The target is a DUF2493 domain-containing protein from Planctomycetales. Its binding site combines strand residues with neighbouring loops and helices, offering acidic side chains, hydrophobic patches and exposed backbone. The binder is a nanobody, and both chains are numbered sequentially rather than by an antibody scheme. All structures and outcomes here come from computer prediction, and none has been confirmed by experiment.

Target sequence: MKVLVCGSRGWTRKDLIFDQLQLLEGEVIVIHGAARGADTHAGEVAEELNFDVFACPADWKRYGRAAGIIRNRQMLDDYQPELVLAFVRNWGRSPGSRHTVDLALQRGLDVRVFDEAGPLEVEL

Starting nanobody: EVQLVESGGGLVQAGESLRLSCAASGSNLDDWNAGWYRQPPGKQREGVAAIGRSGDKVYAESVKGRFAISKANAKNTVYLQMNSLRPEDTAVYYCKVNIRRSAYWGQGTQVTVSS

Predicted complex (target, then binder):
Amino acid sequence: MKVLVCGSRGWTRKDLIFDQLQLLEGEVIVIHGAARGADTHAGEVAEELNFDVFACPADWKRYGRAAGIIRNRQMLDDYQPELVLAFVRNWGRSPGSRHTVDLALQRGLDVRVFDEAGPLEVEL
Amino acid sequence: EVQLVESGGGLVQAGESLRLSCAASGSNLDDWNAGWYRQPPGKQREGVAAIGRSGDKVYAESVKGRFAISKANAKNTVYLQMNSLRPEDTAVYYCKVNIRRSAYWGQGTQVTVSS
Repeated sequence: MKVLVCGSRGWTRKDLIFDQLQLLEGEVIVIHGAARGADTHAGEVAEELNFDVFACPADWKRYGRAAGIIRNRQMLDDYQPELVLAFVRNWGRSPGSRHTVDLALQRGLDVRVFDEAGPLEVEL
Repeated sequence: EVQLVESGGGLVQAGESLRLSCAASGSNLDDWNAGWYRQPPGKQREGVAAIGRSGDKVYAESVKGRFAISKANAKNTVYLQMNSLRPEDTAVYYCKVNIRRSAYWGQGTQVTVSS
């Protein structure tokens, strides 16, 4: 199973990421955007769970301010994850994570969004 | 006991190729998720390629099109073919396999690519 993890750069709750990743069965490959917060914590948790981890840093030098959005689309295109997990501190103020979630929902992927209080129901 | 023995590392010129091998013992590769990781000098270890038990392959963007992962279940061995090597590919390369949430790592093999 290929799982894309995204979320807020200020996300600190590794335990919530652990809770979700530990529920996954079979072969798990975690893909993340190498940003601070949710991405970095996802990589650390995946290593603790002995999952494979692929970090996909944005190319800020080549794409400037659009690099994060381009990287998010590339992760969906190149890895074709079956599941997207988003860990956001404030859904209304997380435009990068919202963009990734919206793209994944538009593609009909399984998308699960969380804040520090638990699961969020999100719609296009 | 699961043991992994890596081989095939060395010093090469930019543009050349190397093939890394990781021979496993103590369990069969049939049900394994297997992969290659690397640690460049002064940097964190990063995923290079992975191959699932179904044969699905994943590559880091920096090696896509140049590196190829494969496995030979009859030989209990996973391979990394590294073509068009660049100085940036210089790292210690580690084989990793996962068996029922247990991870096993090789001790690493040095790959050095000079210009």

The first mutant combines Asn33Leu in CDR1 with Asn98Thr in CDR3 and comes out about level with the start in the prediction. Leu33 trades a hydrogen bond to target Asp52 for broader packing against target Glu27, Ile29 and Asp52. Thr98 loses the hydrogen bond to the backbone of target Asn50. Gains and losses may cancel, and neither mutation is kept.

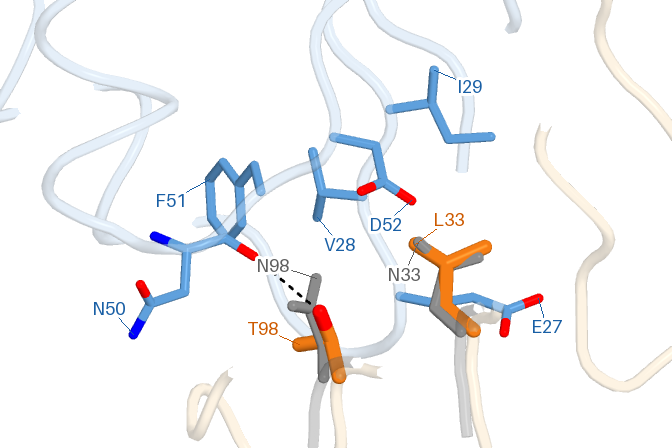
Asn33Leu and Asn98Thr near target Glu27, Ile29, Asn50 and Asp52, with old side chains gray, new ones orange and target residues blue. Only one of the repeated predictions is pictured each time, with dashes for its possible hydrogen bonds; the discussion ignores those that don't recur across predictions.

Ser54Tyr and Tyr59Phe in CDR2, with Lys96Ser in CDR3, give a mutant that is expected to be a much weaker binder. No reliable complex is predicted, so only the old contacts offer clues. Binder Lys96 forms a salt bridge with target Asp52 and a hydrogen bond to the backbone of target Phe51. Serine is short and uncharged, making this a plausible cause.

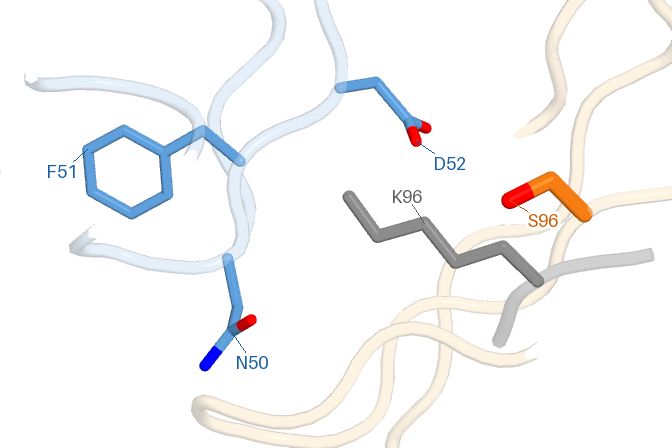
Lys96Ser beside target Asn50, Phe51 and Asp52.

Arg53Leu and Val58Thr in CDR2, together with Asn98Trp, underperform badly in silico, leaving the binding mode uncertain. Binder Val58 normally rests against target Ile29, Phe54 and Tyr79, a largely hydrophobic patch that may suit threonine's hydroxyl poorly. Tryptophan could also crowd position 98, and the effects cannot be separated.

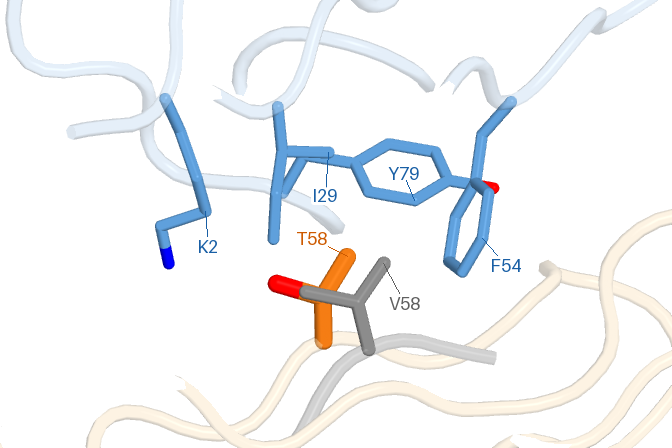
Val58Thr among target Lys2, Ile29, Phe54 and Tyr79.

Gly52His in CDR2 with Ala103Ile in CDR3 comes out far behind in the prediction, with no dependable placement. Binder Gly52 only grazes target Glu27, while Ala103 lies against target Asn50. Both replacements add bulk, but it is unclear which is poorly accommodated.

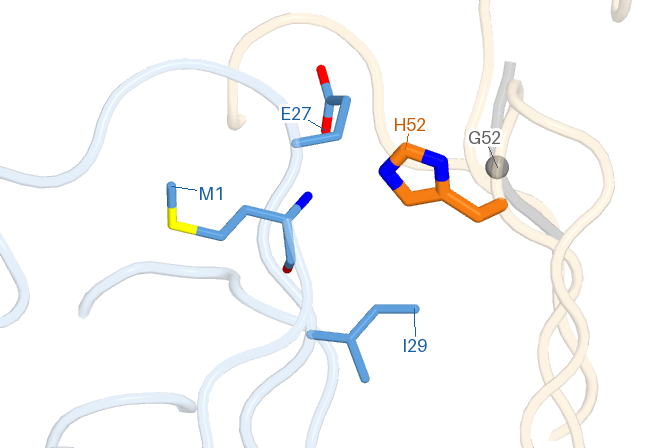
Gly52His near target Met1, Glu27 and Ile29.

Pairing Asn33Lys with Ala103Gly makes little difference in silico. Lys33 forms a salt bridge with target Asp52, but binder Lys96 loses its own, so the charge pairing simply changes hands. Gly103 has little contact with target Asn50, and binder Arg101 loses its hydrogen bonds to the backbone of target Gln22 and Leu24. The starting design stays.

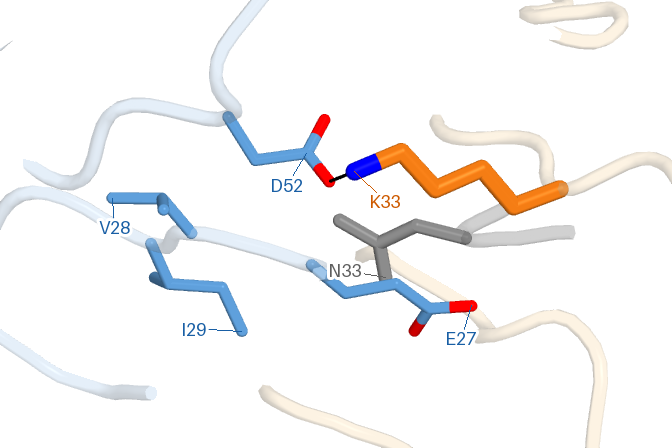
Asn33Lys beside target Glu27, Ile29 and Asp52.

With Asn33His and Lys96Ser, the nanobody is expected to be a far weaker binder. The prediction settles on no complex. Both original side chains engage target Asp52, so replacing them together may leave that carboxylate short of partners.

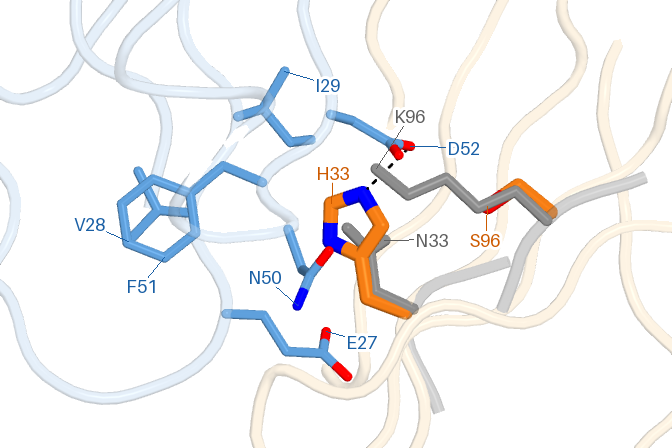
Asn33His and Lys96Ser near target Glu27, Phe51 and Asp52.

Gly52Phe and Asp56Glu, both in CDR2, come out far ahead in the prediction. Where glycine offered almost nothing, Phe52 lays its ring against target Lys2, Glu27 and Ile29. Asp56 had no lasting contact, but the longer Glu56 reaches target Lys2 to form a salt bridge, despite the like charge of target Glu82 nearby. Either mutation could drive the gain, and both enter the best design so far.

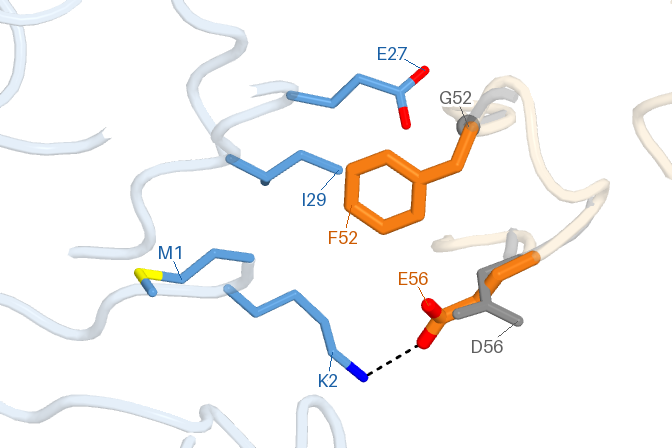
Gly52Phe and Asp56Glu near target Met1, Lys2, Glu27 and Ile29.

On this new background, Asn33Lys, Phe52Ile and Asn98Tyr underperform by a wide margin in silico, yielding no trustworthy complex. Lys33 was tolerated earlier, so suspicion leans toward the loss of the flat ring at binder position 52 or the added bulk at 98, next to target Asn50.

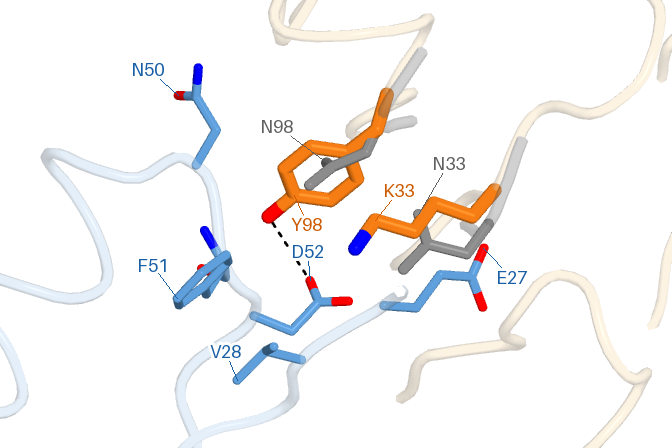
Asn98Tyr and Asn33Lys near target Glu27, Asn50 and Asp52.

Ala50Leu in CDR2, with Lys96Asn and Arg101Lys in CDR3, is expected to make a much weaker binder. Its position on the target is unresolved. Leucine may be too large where binder Ala50 meets target Phe54, and Asn96 cannot form a salt bridge. Lys101 keeps the charge but lacks the guanidinium group with which arginine can bond to backbone carbonyls such as that of target Leu24.

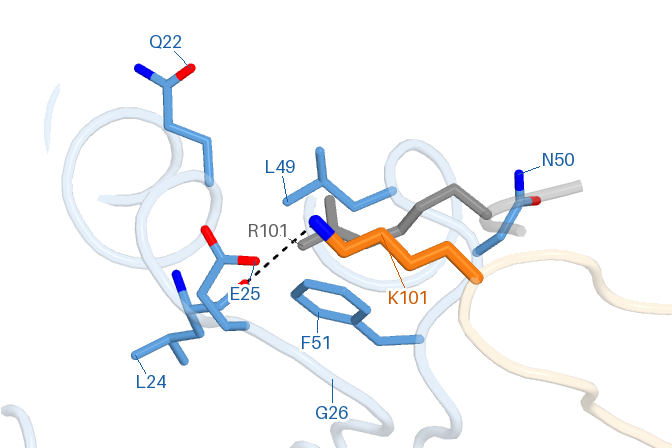
Arg101Lys near target Gln22, Leu24, Asn50 and Phe51.

Tyr59Phe with Ser102Leu in CDR3 is on a par with the best design so far in the prediction. Binder residue 59 bonds to target Tyr79 through its backbone, which phenylalanine preserves, so the hydroxyl appears dispensable. Ser102 only brushes target Asn50, and Leu102 finds no steady partner. Neither is adopted.

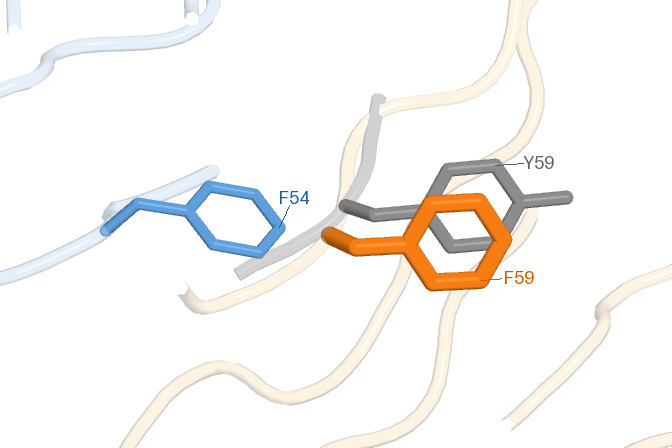
Tyr59Phe beside target Phe54.

Phe52Tyr and Asn98His leave the predicted outcome essentially unchanged. Tyr52 keeps contact with target Ile29 and hydrogen bonds to target Asp52, but gives up packing on target Lys2 and Glu27. His98 also turns to target Asp52, while binder Asn33 switches its hydrogen bond to target Glu27. The network seems rearranged without net benefit, so Phe52 and Asn98 stay.

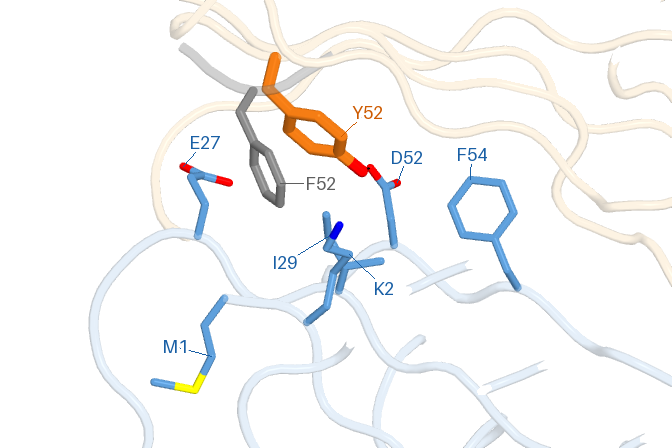
Phe52Tyr among target Lys2, Glu27, Ile29 and Asp52.

Trp32Tyr and Asn33Leu in CDR1, with Arg53Thr, outperform the best design so far in silico. Thr53 retains the backbone hydrogen bond and packing with target Glu27 and adds a side-chain hydrogen bond, a good use of a short hydroxyl beside a carboxylate. Leu33 again spreads across target Glu27, Ile29 and Asp52, while Tyr32 loses tryptophan's faint contact with Glu27. Leu33 brought no net gain in its earlier pairing, so context may matter. All three are carried forward.

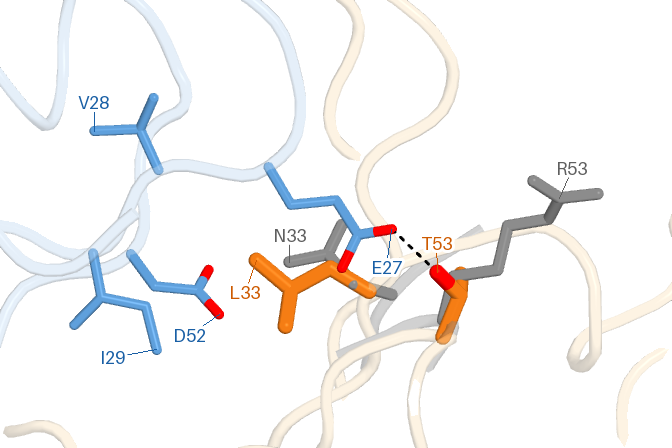
Asn33Leu and Arg53Thr near target Glu27, Ile29 and Asp52.

Thr53Asn, Lys96Ile and Arg101Met come out far behind in the prediction, without a credible complex. Besides replacing the hydroxyl beside target Glu27, they remove positive side chains that bond to target Asp52 and the backbone around Gln22, Leu24 and Phe51. Hydrophobic replacements cannot supply those bonds, which probably contributes.

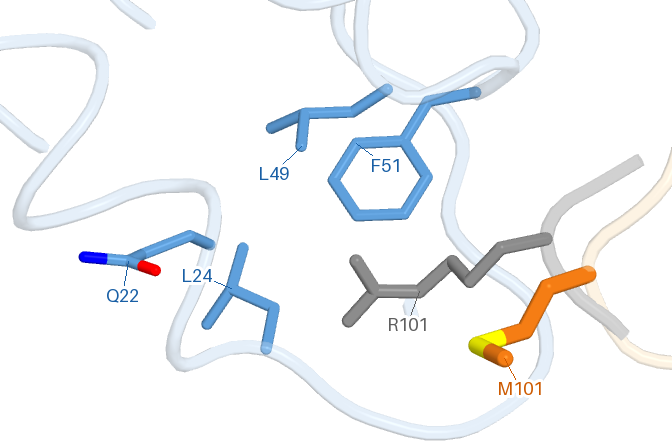
Arg101Met, laid onto the earlier design's pose, near target Gln22, Leu24 and Phe51.

Asn28Pro in CDR1 with Asn98Thr is expected to give a stronger binder. The contacts do not explain why: binder position 28 has no steady target contact before or after, and Thr98 gives up hydrogen bonds to target Asn50 and Asp52. Proline might stiffen CDR1 in a useful shape, though that is conjecture. Both mutations join the best design so far.

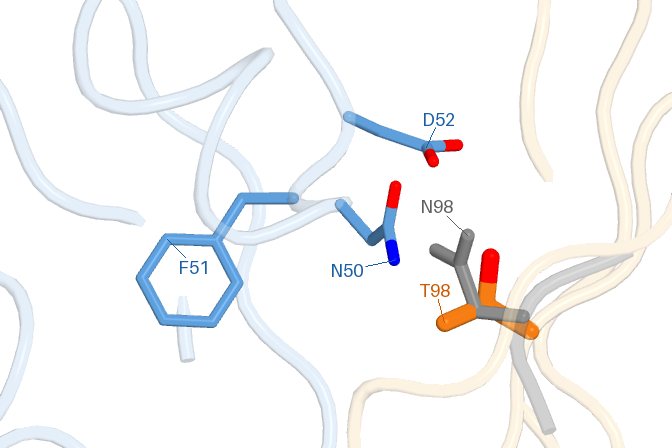
Asn98Thr beside target Asn50, Phe51 and Asp52.

Phe52Pro with Tyr59His underperforms in silico. Pro52 only skims target Glu27 and Ile29, and the packing on target Lys2 disappears. His59 loses the backbone hydrogen bond to target Tyr79, although binder Glu61 gains one, and binder Val58 slips off target Ile29. Thinner packing around CDR2 is a likely explanation.

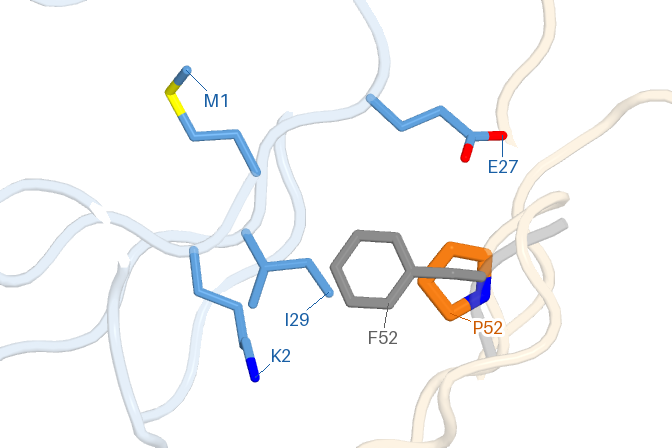
Phe52Pro near target Lys2, Glu27 and Ile29.

Leu29Val in CDR1, with Ile99Arg and Ser102Val in CDR3, comes out roughly even in the prediction. Binder positions 29 and 99 make no lasting target contact in either form, and Val102 brushes target Asn50 as serine does. None is retained.

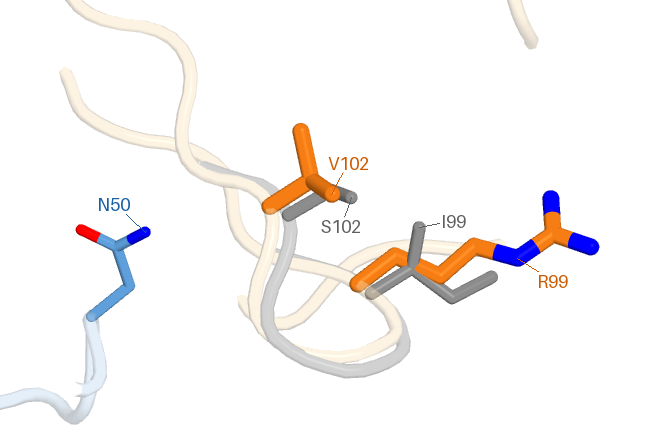
Ser102Val and Ile99Arg near target Asn50.

Leu29Val, Lys57Thr in CDR2 and Ser102Ile together perform much like the best design so far in silico. Binder positions 29 and 57 remain without steady partners, and Ile102 is as marginal at target Asn50 as serine. Small contact losses at binder Thr53 and Arg101 have no evident cost, and the mutations are set aside.

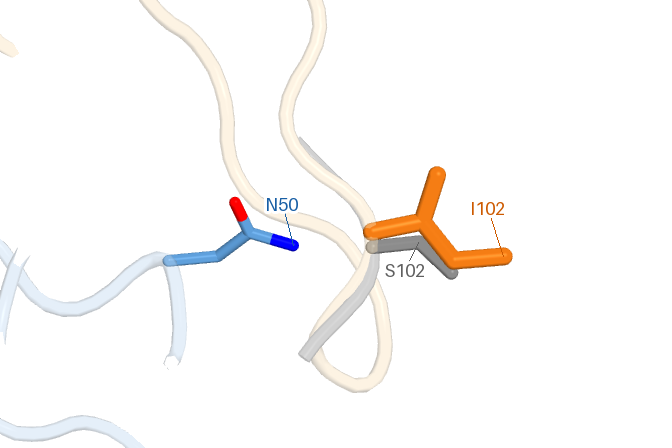
Ser102Ile near target Asn50.

The best design overall carries Asn28Pro, Trp32Tyr, Asn33Leu, Gly52Phe, Arg53Thr, Asp56Glu and Asn98Thr. It has a confidently predicted interface and is expected to be a much stronger binder than the start.

Final nanobody: EVQLVESGGGLVQAGESLRLSCAASGSPLDDYLAGWYRQPPGKQREGVAAIFTSGEKVYAESVKGRFAISKANAKNTVYLQMNSLRPEDTAVYYCKVTIRRSAYWGQGTQVTVSS

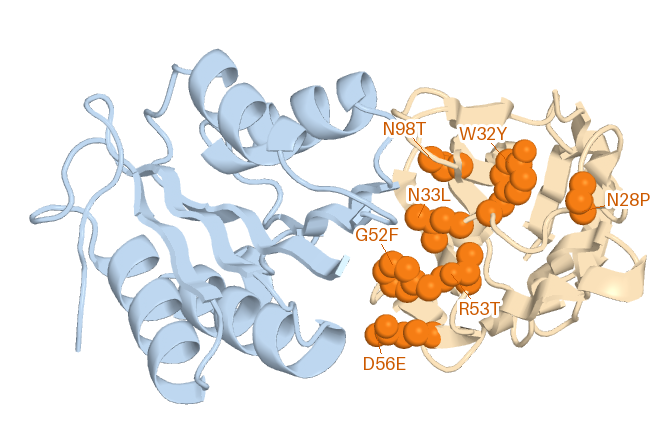
The final complex, with the target pale blue, the binder pale orange and side chains that differ from the start as orange spheres.

The predictions favor a binder that covers target Ile29 and its neighbours with hydrophobic side chains: an aromatic ring at binder position 52, leucine at 33 and valine at 58, with alanines at 50 and 60 against target Phe54. Around this patch they favor Thr53 bonding to target Glu27 and Glu56 pairing with target Lys2. The target's exposed backbone takes hydrogen bonds from binder Tyr37, Lys96 and Arg101, and Lys96 also pairs with target Asp52.

The predictions argue against replacing Lys96 or Arg101, placing a large aromatic such as tryptophan or tyrosine at 98, or trading Phe52 for isoleucine or proline, although each of these was tried only alongside other mutations. Binder positions 29, 57, 99 and 102 tolerate the changes tried but show no predicted gain.